# Minibinder against a DUF1801 domain-containing protein

The target is a DUF1801 domain-containing protein from a Nanoarchaeales archaeon, and the sequence below may be one domain of it. DUF stands for "domain of unknown function". The binder is a 70-residue minibinder. Structures and outcomes here are all computed: each outcome is a forecast of how binding shifts, and nobody has measured it.

Target sequence: MKHTKFENLDVKREYYKFPKKMQTKMLELREIIFEVANNNKNIGKISETLKWGEPTYQANQSKTGSPIKINYKQEMGTNFSMYVMSSTDLIETFKKNYPKTFYYTGTREVIINSNKKIPRKEIYHCIELALTYKFKETSKKKK

Starting binder sequence: MKLTKKDLKEIRNLLFDLKFDVKPSELSEEEQEAYNYLQDVVRKGNVEVDEDEFEERYDLIEKRIEEAIQ

The two are predicted to dock like this:
Amino acid sequence: MKHTKFENLDVKREYYKFPKKMQTKMLELREIIFEVANNNKNIGKISETLKWGEPTYQANQSKTGSPIKINYKQEMGTNFSMYVMSSTDLIETFKKNYPKTFYYTGTREVIINSNKKIPRKEIYHCIELALTYKFKETSKKKK
Amino acid sequence: MKLTKKDLKEIRNLLFDLKFDVKPSELSEEEQEAYNYLQDVVRKGNVEVDEDEFEERYDLIEKRIEEAIQ
């Protein structure tokens, strides 16, 4: 078995509801998230939960970073998505580093085609940027 | 007030961010009502809304997101 053990059985059940081709690729992305966290002490342990029915990954120890969501819906066809918080500039950063590697929509979505090999180095870097993201708002009041 | 397509996009982004950090069971009754109101606005689209009610409900969700981020 190549996959990190599911401590949260509700998340496990959600993954196994996805179509099998999608399931394999989405589980691969999941493993990369844990790999990034294991290799970066500033991230620490990942909390894996369902939030609003979607697998969600958050770096609890660092208290920083954008959480990451992974999801698939039937209307996405052969694509699945990794999401980051829309209030970040992460999608713009990903576009600058990897303009042709992924398809992007809006300010929160990285679209990954399940029929292609996952670009491991690129997605690893994107995940690390997300999980170490520093929210910069603190000194300014609500406008 | 009449909401633009840009306004609707901003509302969708706000509701999406709420879903990252807050479970439905963690919303107060007032917050749940604000969420439902904003979701209905987005679902209907081309909607004219009361400015004071819209701002109140929008600010409530925005405040909840800020609290969740720490």
């Amino acid at each position: 078995m190549k996959h990190t053990k599911f401590e949260n059985l509700d998340v496990k059940r959600e993954y196994y509801k996805f179509p099998k081709k999608m399931q394999t690729k989405m589980l691969e992305l999941r493993e990369i998230i844990f790999e990034v966290a294991n290799n970066n002490k500033n991230i620490g342990k990942i909390s894996e939960t369902l939030k609003w029915g979607e697998p969600t990954y958050q770096a609890n120890q660092s208290k920083t970073g954008s959480p990451i969501k992974i999801n698939y819906k039937q209307e996405m066809g052969t694509n699945f998505s990794m999401y980051v918080m829309s209030s970040t500039d992460l999608i713009e950063t990903f576009k600058k580093n990897y303009p042709k590697t992924f398809y992007y929509t809006g300010t929160r979505e990285v679209i990954i085609n399940s029929n292609k090999k996952i670009p491991r180095k690129e997605i690893y870097h994107c995940i690390e940027l997300a999980l170490t993201y520093k929210f910069k708002e603190t000194s300014k009041k609500k406008k | 007030m009449k909401l633009t397509k840009k306004d609707l996009k901003e509302i969708r982004n706000l509701l999406f961010d709420l879903k990252f950090d807050v479970k439905p069971s963690e919303l107060s009754e007032e917050e749940q009502e604000a969420y439902n109101y904003l979701q209905d606005v987005v679902r209907k689209g081309n909607v004219e809304v009361d400015e004071d009610e819209f701002e109140e409900r929008y600010d409530l969700i925005e405040k909840r997101i800020e609290e969740a981020i720490q």

The modelled site on the target combines strand residues (L50, K51, T56, Q58, K69, Y83, R108) with loop residues (W52, K63, P67, V84, M85, S86, S87, T107, F135). It offers greasy and aromatic surfaces, several positive charges, and exposed backbone and serine groups that can hydrogen-bond. The starting binder has no reliable predicted placement on it. Each trial changes the template, meaning the best design so far. A variant predicted to be better becomes the new template; any other is dropped.

**Trial 1.** The mutation is K23N, in the loop after the binder's helix 1. Relative to the template, K23N is predicted to make the binder a much better binder of the target. The old lysine's contacts are unknown, since the start has no trustworthy pose. The new N23 side chain hydrogen-bonds to the backbone of the target's L50 and W52 and rests against K51. A likely reason is that a neutral, polar side chain suits this spot better than a positive charge beside K51. N23 is carried forward.

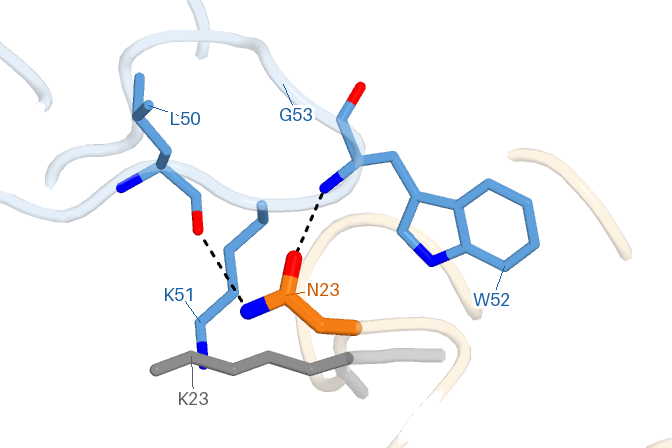
Close-up of K23N, with the old side chain gray, the new one orange, and target residues L50, K51, W52 and G53 blue. Here and below, any dashes link polar atoms that lie close in one sampled model; the discussion ignores those that don't recur across predictions.

**Trial 2.** The mutation is Y35F, on the binder's helix 2. Following Y35F, the target is predicted to be bound about as well as by the template. Y35 stacks its bulk against the target's W52, and F35 does the same. The two differ only by a hydroxyl, which seems to add little here. The template keeps Y35.

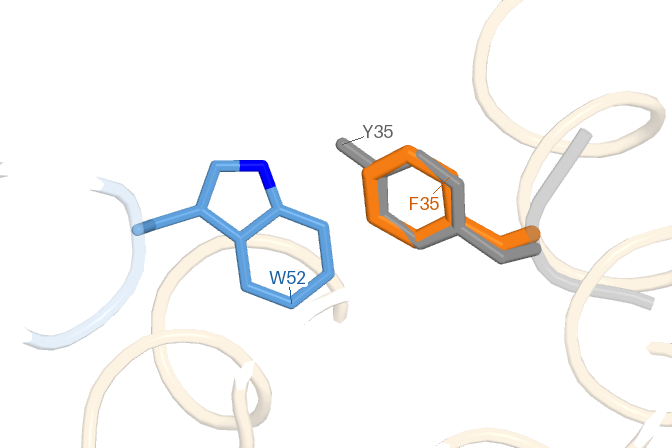
Close-up of Y35F beside target residue W52.

**Trial 3.** The mutations are K19L/D59P, on helix 1 and helix 3. For this variant, we'd expect binding to be much weaker than the template's. In the template, K19 lies against the target's W52 and its backbone hydrogen-bonds to K69, while D59 has no lasting contact with the target. The variant has no dependable pose to compare. Proline often disrupts helices, so D59P may be to blame, but K19L could be too, and the pair can't be separated. The template stands.

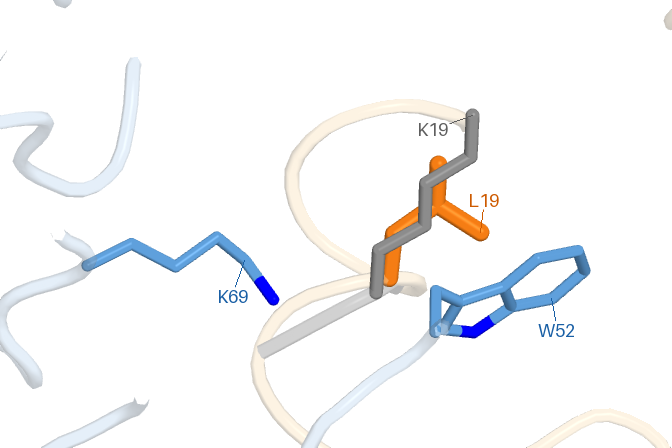
Close-up of K19L, with target residues W52 and K69.

**Trial 4.** The mutations are N23K/D52E, in the loop and on helix 3. Relative to the template, N23K/D52E is predicted to make the binder a much poorer binder of the target. N23's hydrogen bonds to the backbone of L50 and W52 disappear, and K23 only grazes those two residues. Position 52 has no steady target contact before or after, and its charge is unchanged. N23K simply reverses trial 1, so that change alone probably accounts for the drop. The template stands.

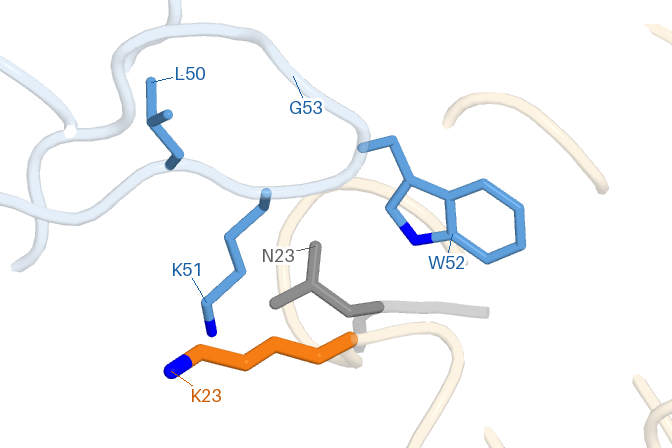
Close-up of N23K, with target residues L50, K51, W52 and G53.

**Trial 5.** The mutation is N23M, at the same loop position. Following N23M, the target is predicted to be bound worse than by the template. M23 still covers the target's K51 but loses the side-chain hydrogen bonds to the backbone of L50 and W52. Methionine's side chain can't replace those bonds, which probably explains the loss. N23 stays.

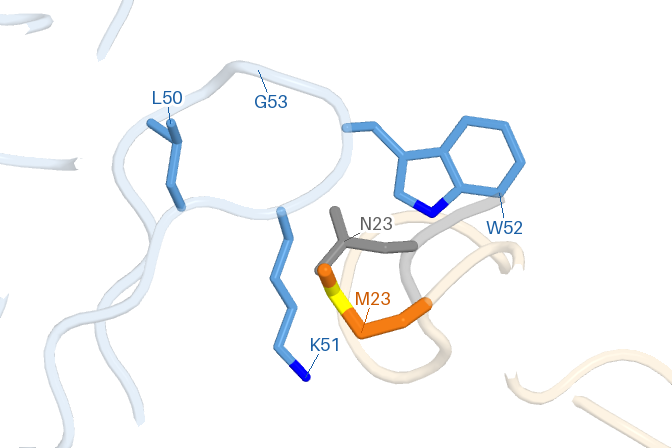
Close-up of N23M, with target residues L50, K51, W52 and G53.

**Trial 6.** The mutation is F16M, on helix 1. For the F16M variant, we'd expect binding to be weaker than the template's. F16 sits against the target's Y83 and R108; M16 keeps R108 but loses Y83. The missing aromatic ring is the likely cause, since a ring pairs well with both a tyrosine and an arginine. F16 stays.

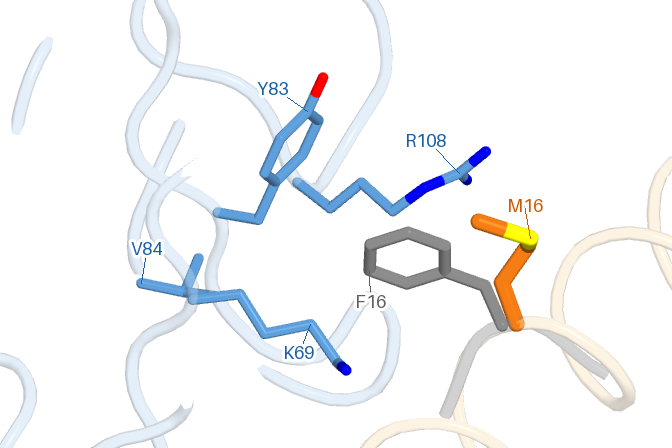
Close-up of F16M, with target residues K69, Y83, V84 and R108.

**Trial 7.** The mutation is N13D, on helix 1. Relative to the template, N13D is predicted to make the binder an equivalent binder of the target. Both residues touch S86 and hydrogen-bond to it through the binder's backbone. N13 also hydrogen-bonds to the target's R108, whereas D13 forms a salt bridge with R108 and a hydrogen bond to T107. The extra charge pairing may be offset by the cost of pulling a charged group out of water. The template keeps N13.

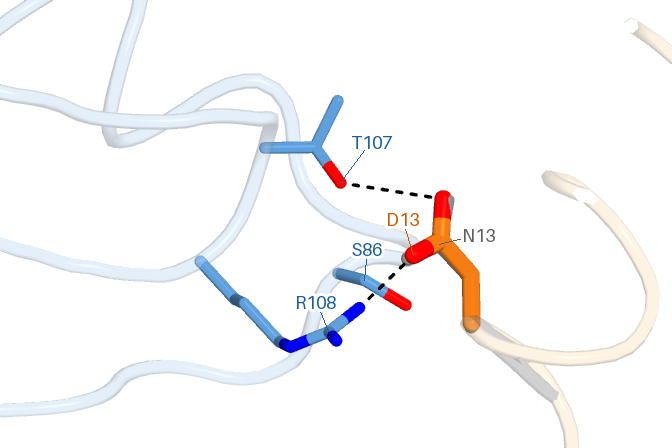
Close-up of N13D, with target residues S86, T107 and R108.

**Trial 8.** The mutations are F16I/K19I, both on helix 1. Following F16I/K19I, the target is predicted to be bound much worse than by the template. The template's F16 meets Y83 and R108, and its K19 lies along W52 with a backbone hydrogen bond to K69. The variant has no reliable pose, so its own contacts can't be read. Losing the ring at 16 fits the result of F16M, but the share due to K19I is unknown. The template stands.

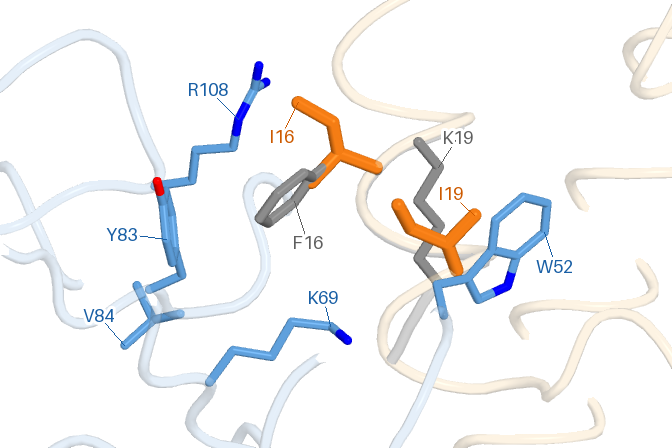
Close-up of F16I/K19I, the variant laid onto the earlier design's pose, with target residues W52, K69, Y83, V84 and R108.

**Trial 9.** The mutation is F20H, on helix 1. For the F20H variant, we'd expect binding to be much weaker than the template's. F20 nestles among the target's P67, I68, K69, Y83, V84 and M85, while H20 comes without a trustworthy pose. Histidine is more polar than phenylalanine, which probably suits these mostly greasy surroundings poorly. F20 stays.

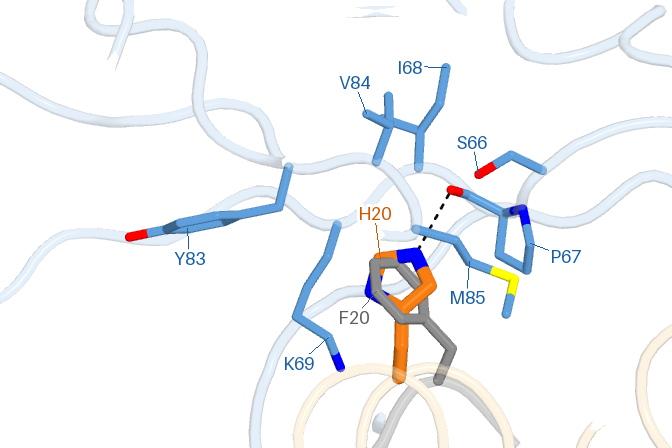
Close-up of F20H, with target residues S66, P67, I68, K69, Y83, V84 and M85.

**Trial 10.** The mutations are K19L/N23F, on helix 1 and in the loop. Relative to the template, K19L/N23F is predicted to make the binder a much poorer binder of the target. K19's place against W52 and N23's hydrogen bonds to the backbone of L50 and W52 are both put at risk, and no convincing pose replaces them. Phenylalanine's side chain can't form N23's hydrogen bonds, a probable part of the loss. How much K19L adds is unclear. The template stands.

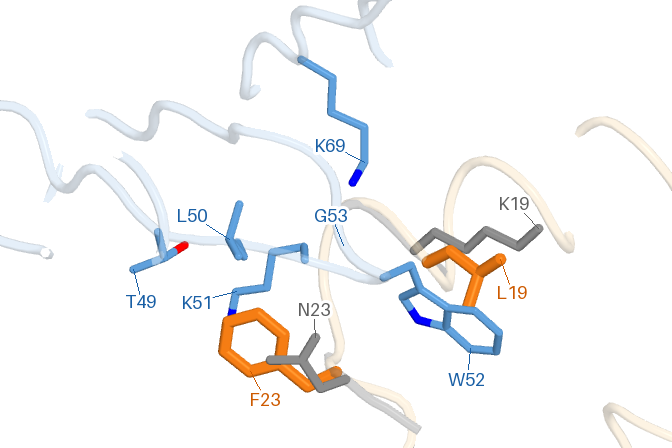
Close-up of K19L/N23F, the variant laid onto the earlier design's pose, with target residues T49, L50, K51, W52, G53 and K69.

**Trial 11.** The mutations are V22L/P24L, flanking N23 in the loop. Following V22L/P24L, the target is predicted to be bound much worse than by the template. V22's backbone hydrogen bond to the target's W52 is gone, and L22 makes only marginal contact with K51 and W52. L24 still covers W52, as P24 does. The contacts point towards position 22, but a leucine may also leave the loop more flexible than proline does, and the two changes aren't tested apart. The template stands.

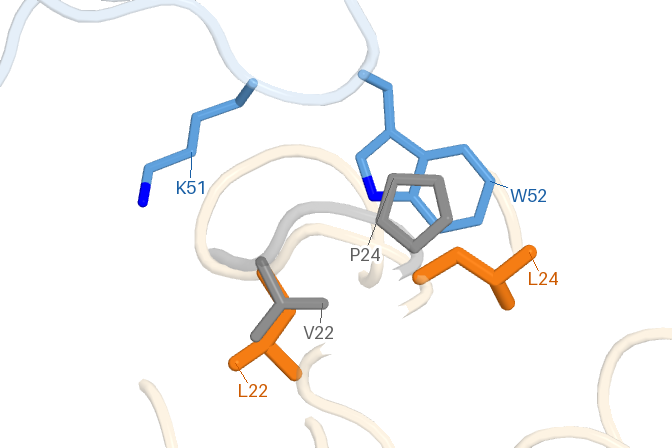
Close-up of V22L/P24L, with target residues K51 and W52.

**Trial 12.** The mutation is E26M, also in the loop. For the E26M variant, we'd expect binding to be weaker than the template's. E26 touches the target's K51 only lightly, and M26 has no steady contact at all. The likely loss is a mild attraction between opposite charges. E26 stays.

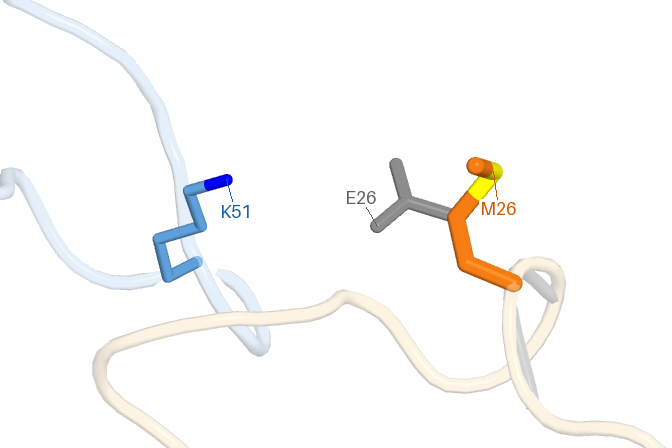
Close-up of E26M, with target residue K51.

**Trial 13.** The mutations are F16L/I69A, on helix 1 and helix 3. Relative to the template, F16L/I69A is predicted to make the binder a poorer binder of the target. L16 keeps R108 but loses Y83, just as M16 does. A69 gives up I69's contacts with the target's M85 and F135, and N13's hydrogen bond to R108 also vanishes. Both new side chains are smaller, so lost contact surface is a fair guess, with the shares unresolved. The template stands.

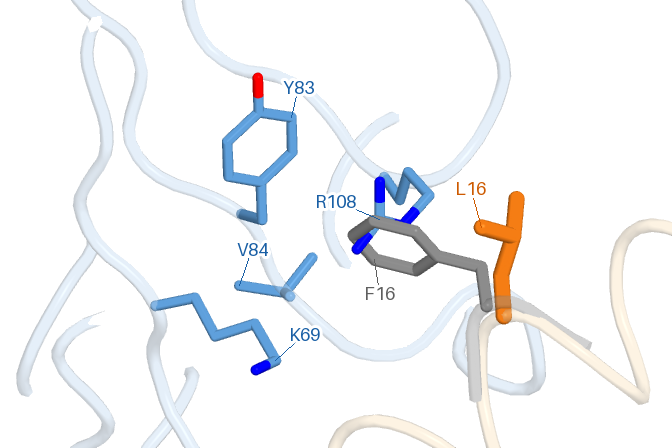
Close-up of F16L, with target residues K69, Y83, V84 and R108.

**Trial 14.** The mutation is Y35V, on helix 2. Following Y35V, the target is predicted to be bound worse than by the template. Y35 covers the target's W52; V35 holds no steady contact. Valine is smaller and has no ring to set against the tryptophan, whereas phenylalanine, which has one, holds level in trial 2. Y35 stays.

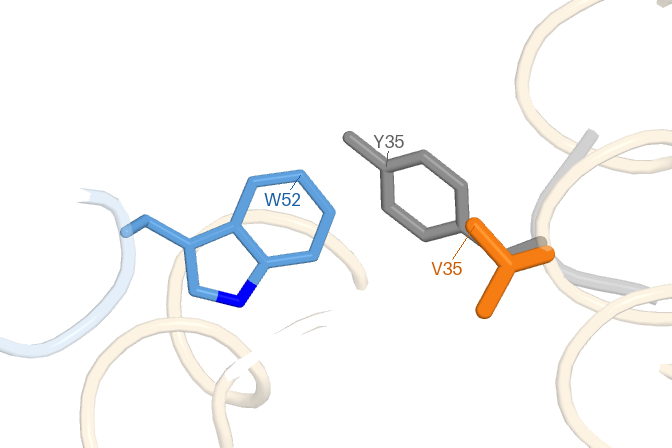
Close-up of Y35V, with target residue W52.

**Trial 15.** The mutation is D21F, at the end of helix 1. For the D21F variant, we'd expect binding to be stronger than the template's. The backbone hydrogen bond from position 21 to the target's K51 survives the change. F21 adds contact with P67 and M85, which D21 doesn't reach. A large greasy side chain probably suits that greasy pair better than a charged one. F21 is carried forward, alongside N23.

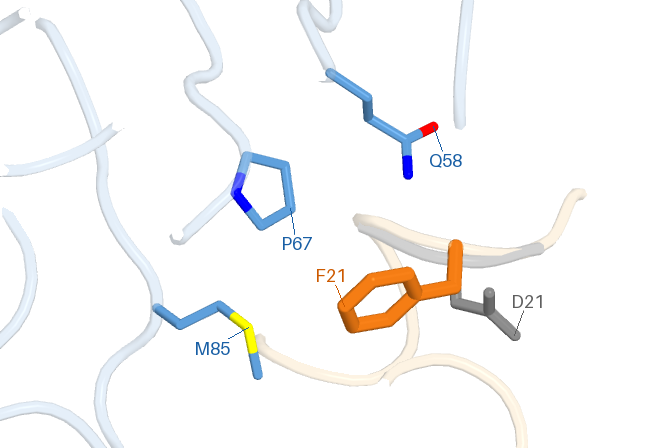
Close-up of D21F, with target residues Q58, P67 and M85.

**Trial 16.** The mutation is D17I, on helix 1. Relative to the template, D17I is predicted to make the binder a much poorer binder of the target. D17's side chain hydrogen-bonds to both the backbone and the side chains of the target's S86 and S87, and it also touches M85. I17 keeps only M85, and I69 loses its contacts with M85 and F135. Isoleucine can't hydrogen-bond to the serines, the probable main cost. D17 stays.

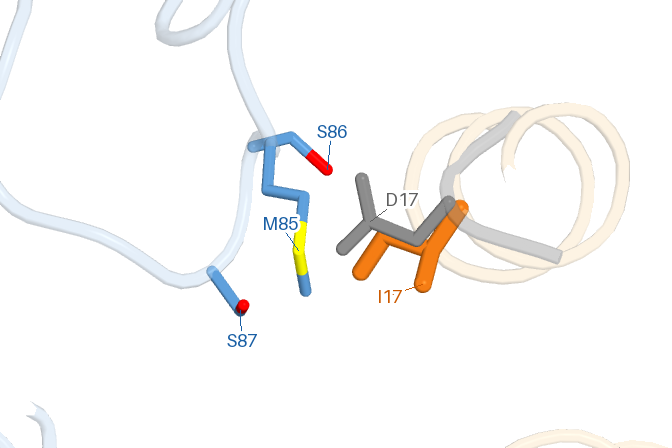
Close-up of D17I, with target residues M85, S86 and S87.

**Trial 17.** The mutations are F20H/E26G, on helix 1 and in the loop. Following F20H/E26G, the target is predicted to be bound much worse than by the template. H20 still meets P67, K69 and M85 but loses I68, Y83 and V84. E26's light touch on K51 goes, as does I69's contact with M85. F20H alone does similar harm in trial 9, so it probably dominates, though E26G may contribute. The template stands.

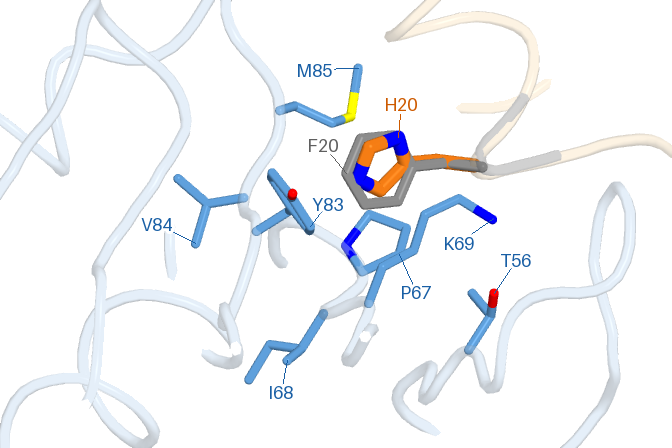
Close-up of F20H, with target residues T56, P67, I68, K69, Y83, V84 and M85.

**Trial 18.** The mutations are E66M/I69R, both on helix 3. For this variant, we'd expect binding to be on par with the template's. Position 66 has no steady target contact with either residue. R69 loses the target's M85 but still lies against F135, perhaps through the carbon-rich part of its long side chain. Small opposing effects could also be cancelling out. The template keeps E66 and I69.

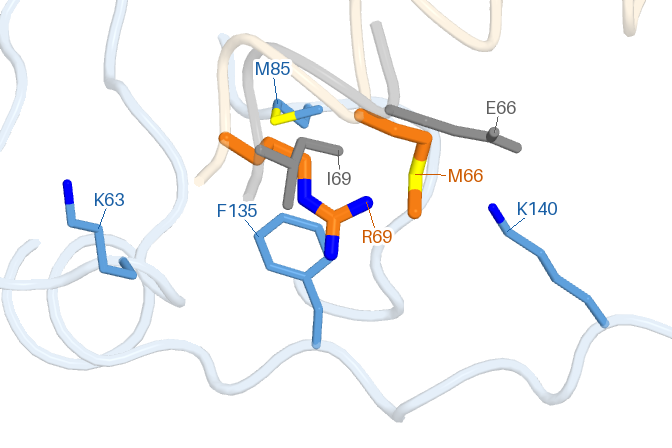
Close-up of E66M/I69R, with target residues K63, M85, F135 and K140.

**Trial 19.** The mutations are F20L/E66Q, on helix 1 and helix 3. Relative to the template, F20L/E66Q is predicted to make the binder a better binder of the target. The contacts don't explain this: L20 keeps P67, K69 and M85 but loses I68, Y83 and V84, K19 loses its backbone hydrogen bond to K69, and position 66 touches nothing steadily. H20 reaches the same three residues in trial 17 yet does badly, so a greasy side chain seems to matter here. Neither mutation can be credited alone. Both are carried forward.

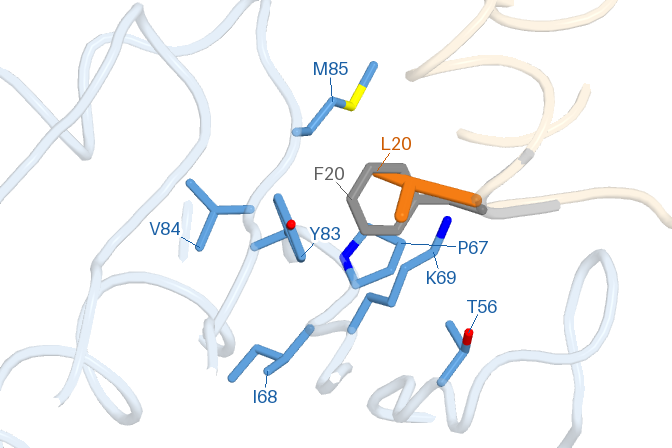
Close-up of F20L, with target residues T56, P67, I68, K69, Y83, V84 and M85.

The run ends here, and the variant from trial 19 is the overall best. It carries F20L/D21F/K23N/E66Q relative to the start, and is predicted to bind much better than the starting design, with a confident modelled interface.

Final binder sequence: MKLTKKDLKEIRNLLFDLKLFVNPSELSEEEQEAYNYLQDVVRKGNVEVDEDEFEERYDLIEKRIQEAIQ

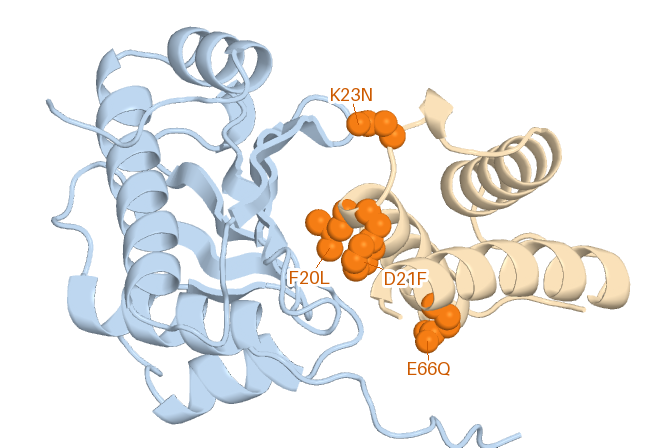
The whole final complex, with the target pale blue, the binder pale orange, and the side chains that differ from the start shown as orange spheres.

## What this target wants from a binder

The predictions favor a binder that lays helix 1 and the loop after it across the site, with helices 2 and 3 adding support. Position 23 wants asparagine, whose side chain bonds to the backbone of the target's L50 and W52; lysine and methionine both do worse there. Position 17 wants aspartate for the target's S86 and S87, and isoleucine is a poor swap. Position 13 accepts asparagine or aspartate near R108.

Greasy side chains suit the middle of the site. Phenylalanine is favored at 21, against P67 and M85, and at 16, against Y83 and R108. Position 20 should stay greasy: histidine fares badly, while leucine does well, though only tested together with E66Q. Position 35 needs an aromatic ring for W52, with or without the hydroxyl.

Some advice is less certain. Glutamate at 26 appears mildly useful near K51. K19, V22 and P24 are best left alone, but they were only ever changed in company. Position 69 may tolerate arginine as well as isoleucine, while alanine has only been seen in a weaker pair. Above all, the predictions advise against a positive charge at 23, a polar ring at 20, and any change that strips hydrogen bonds from the loop or from D17.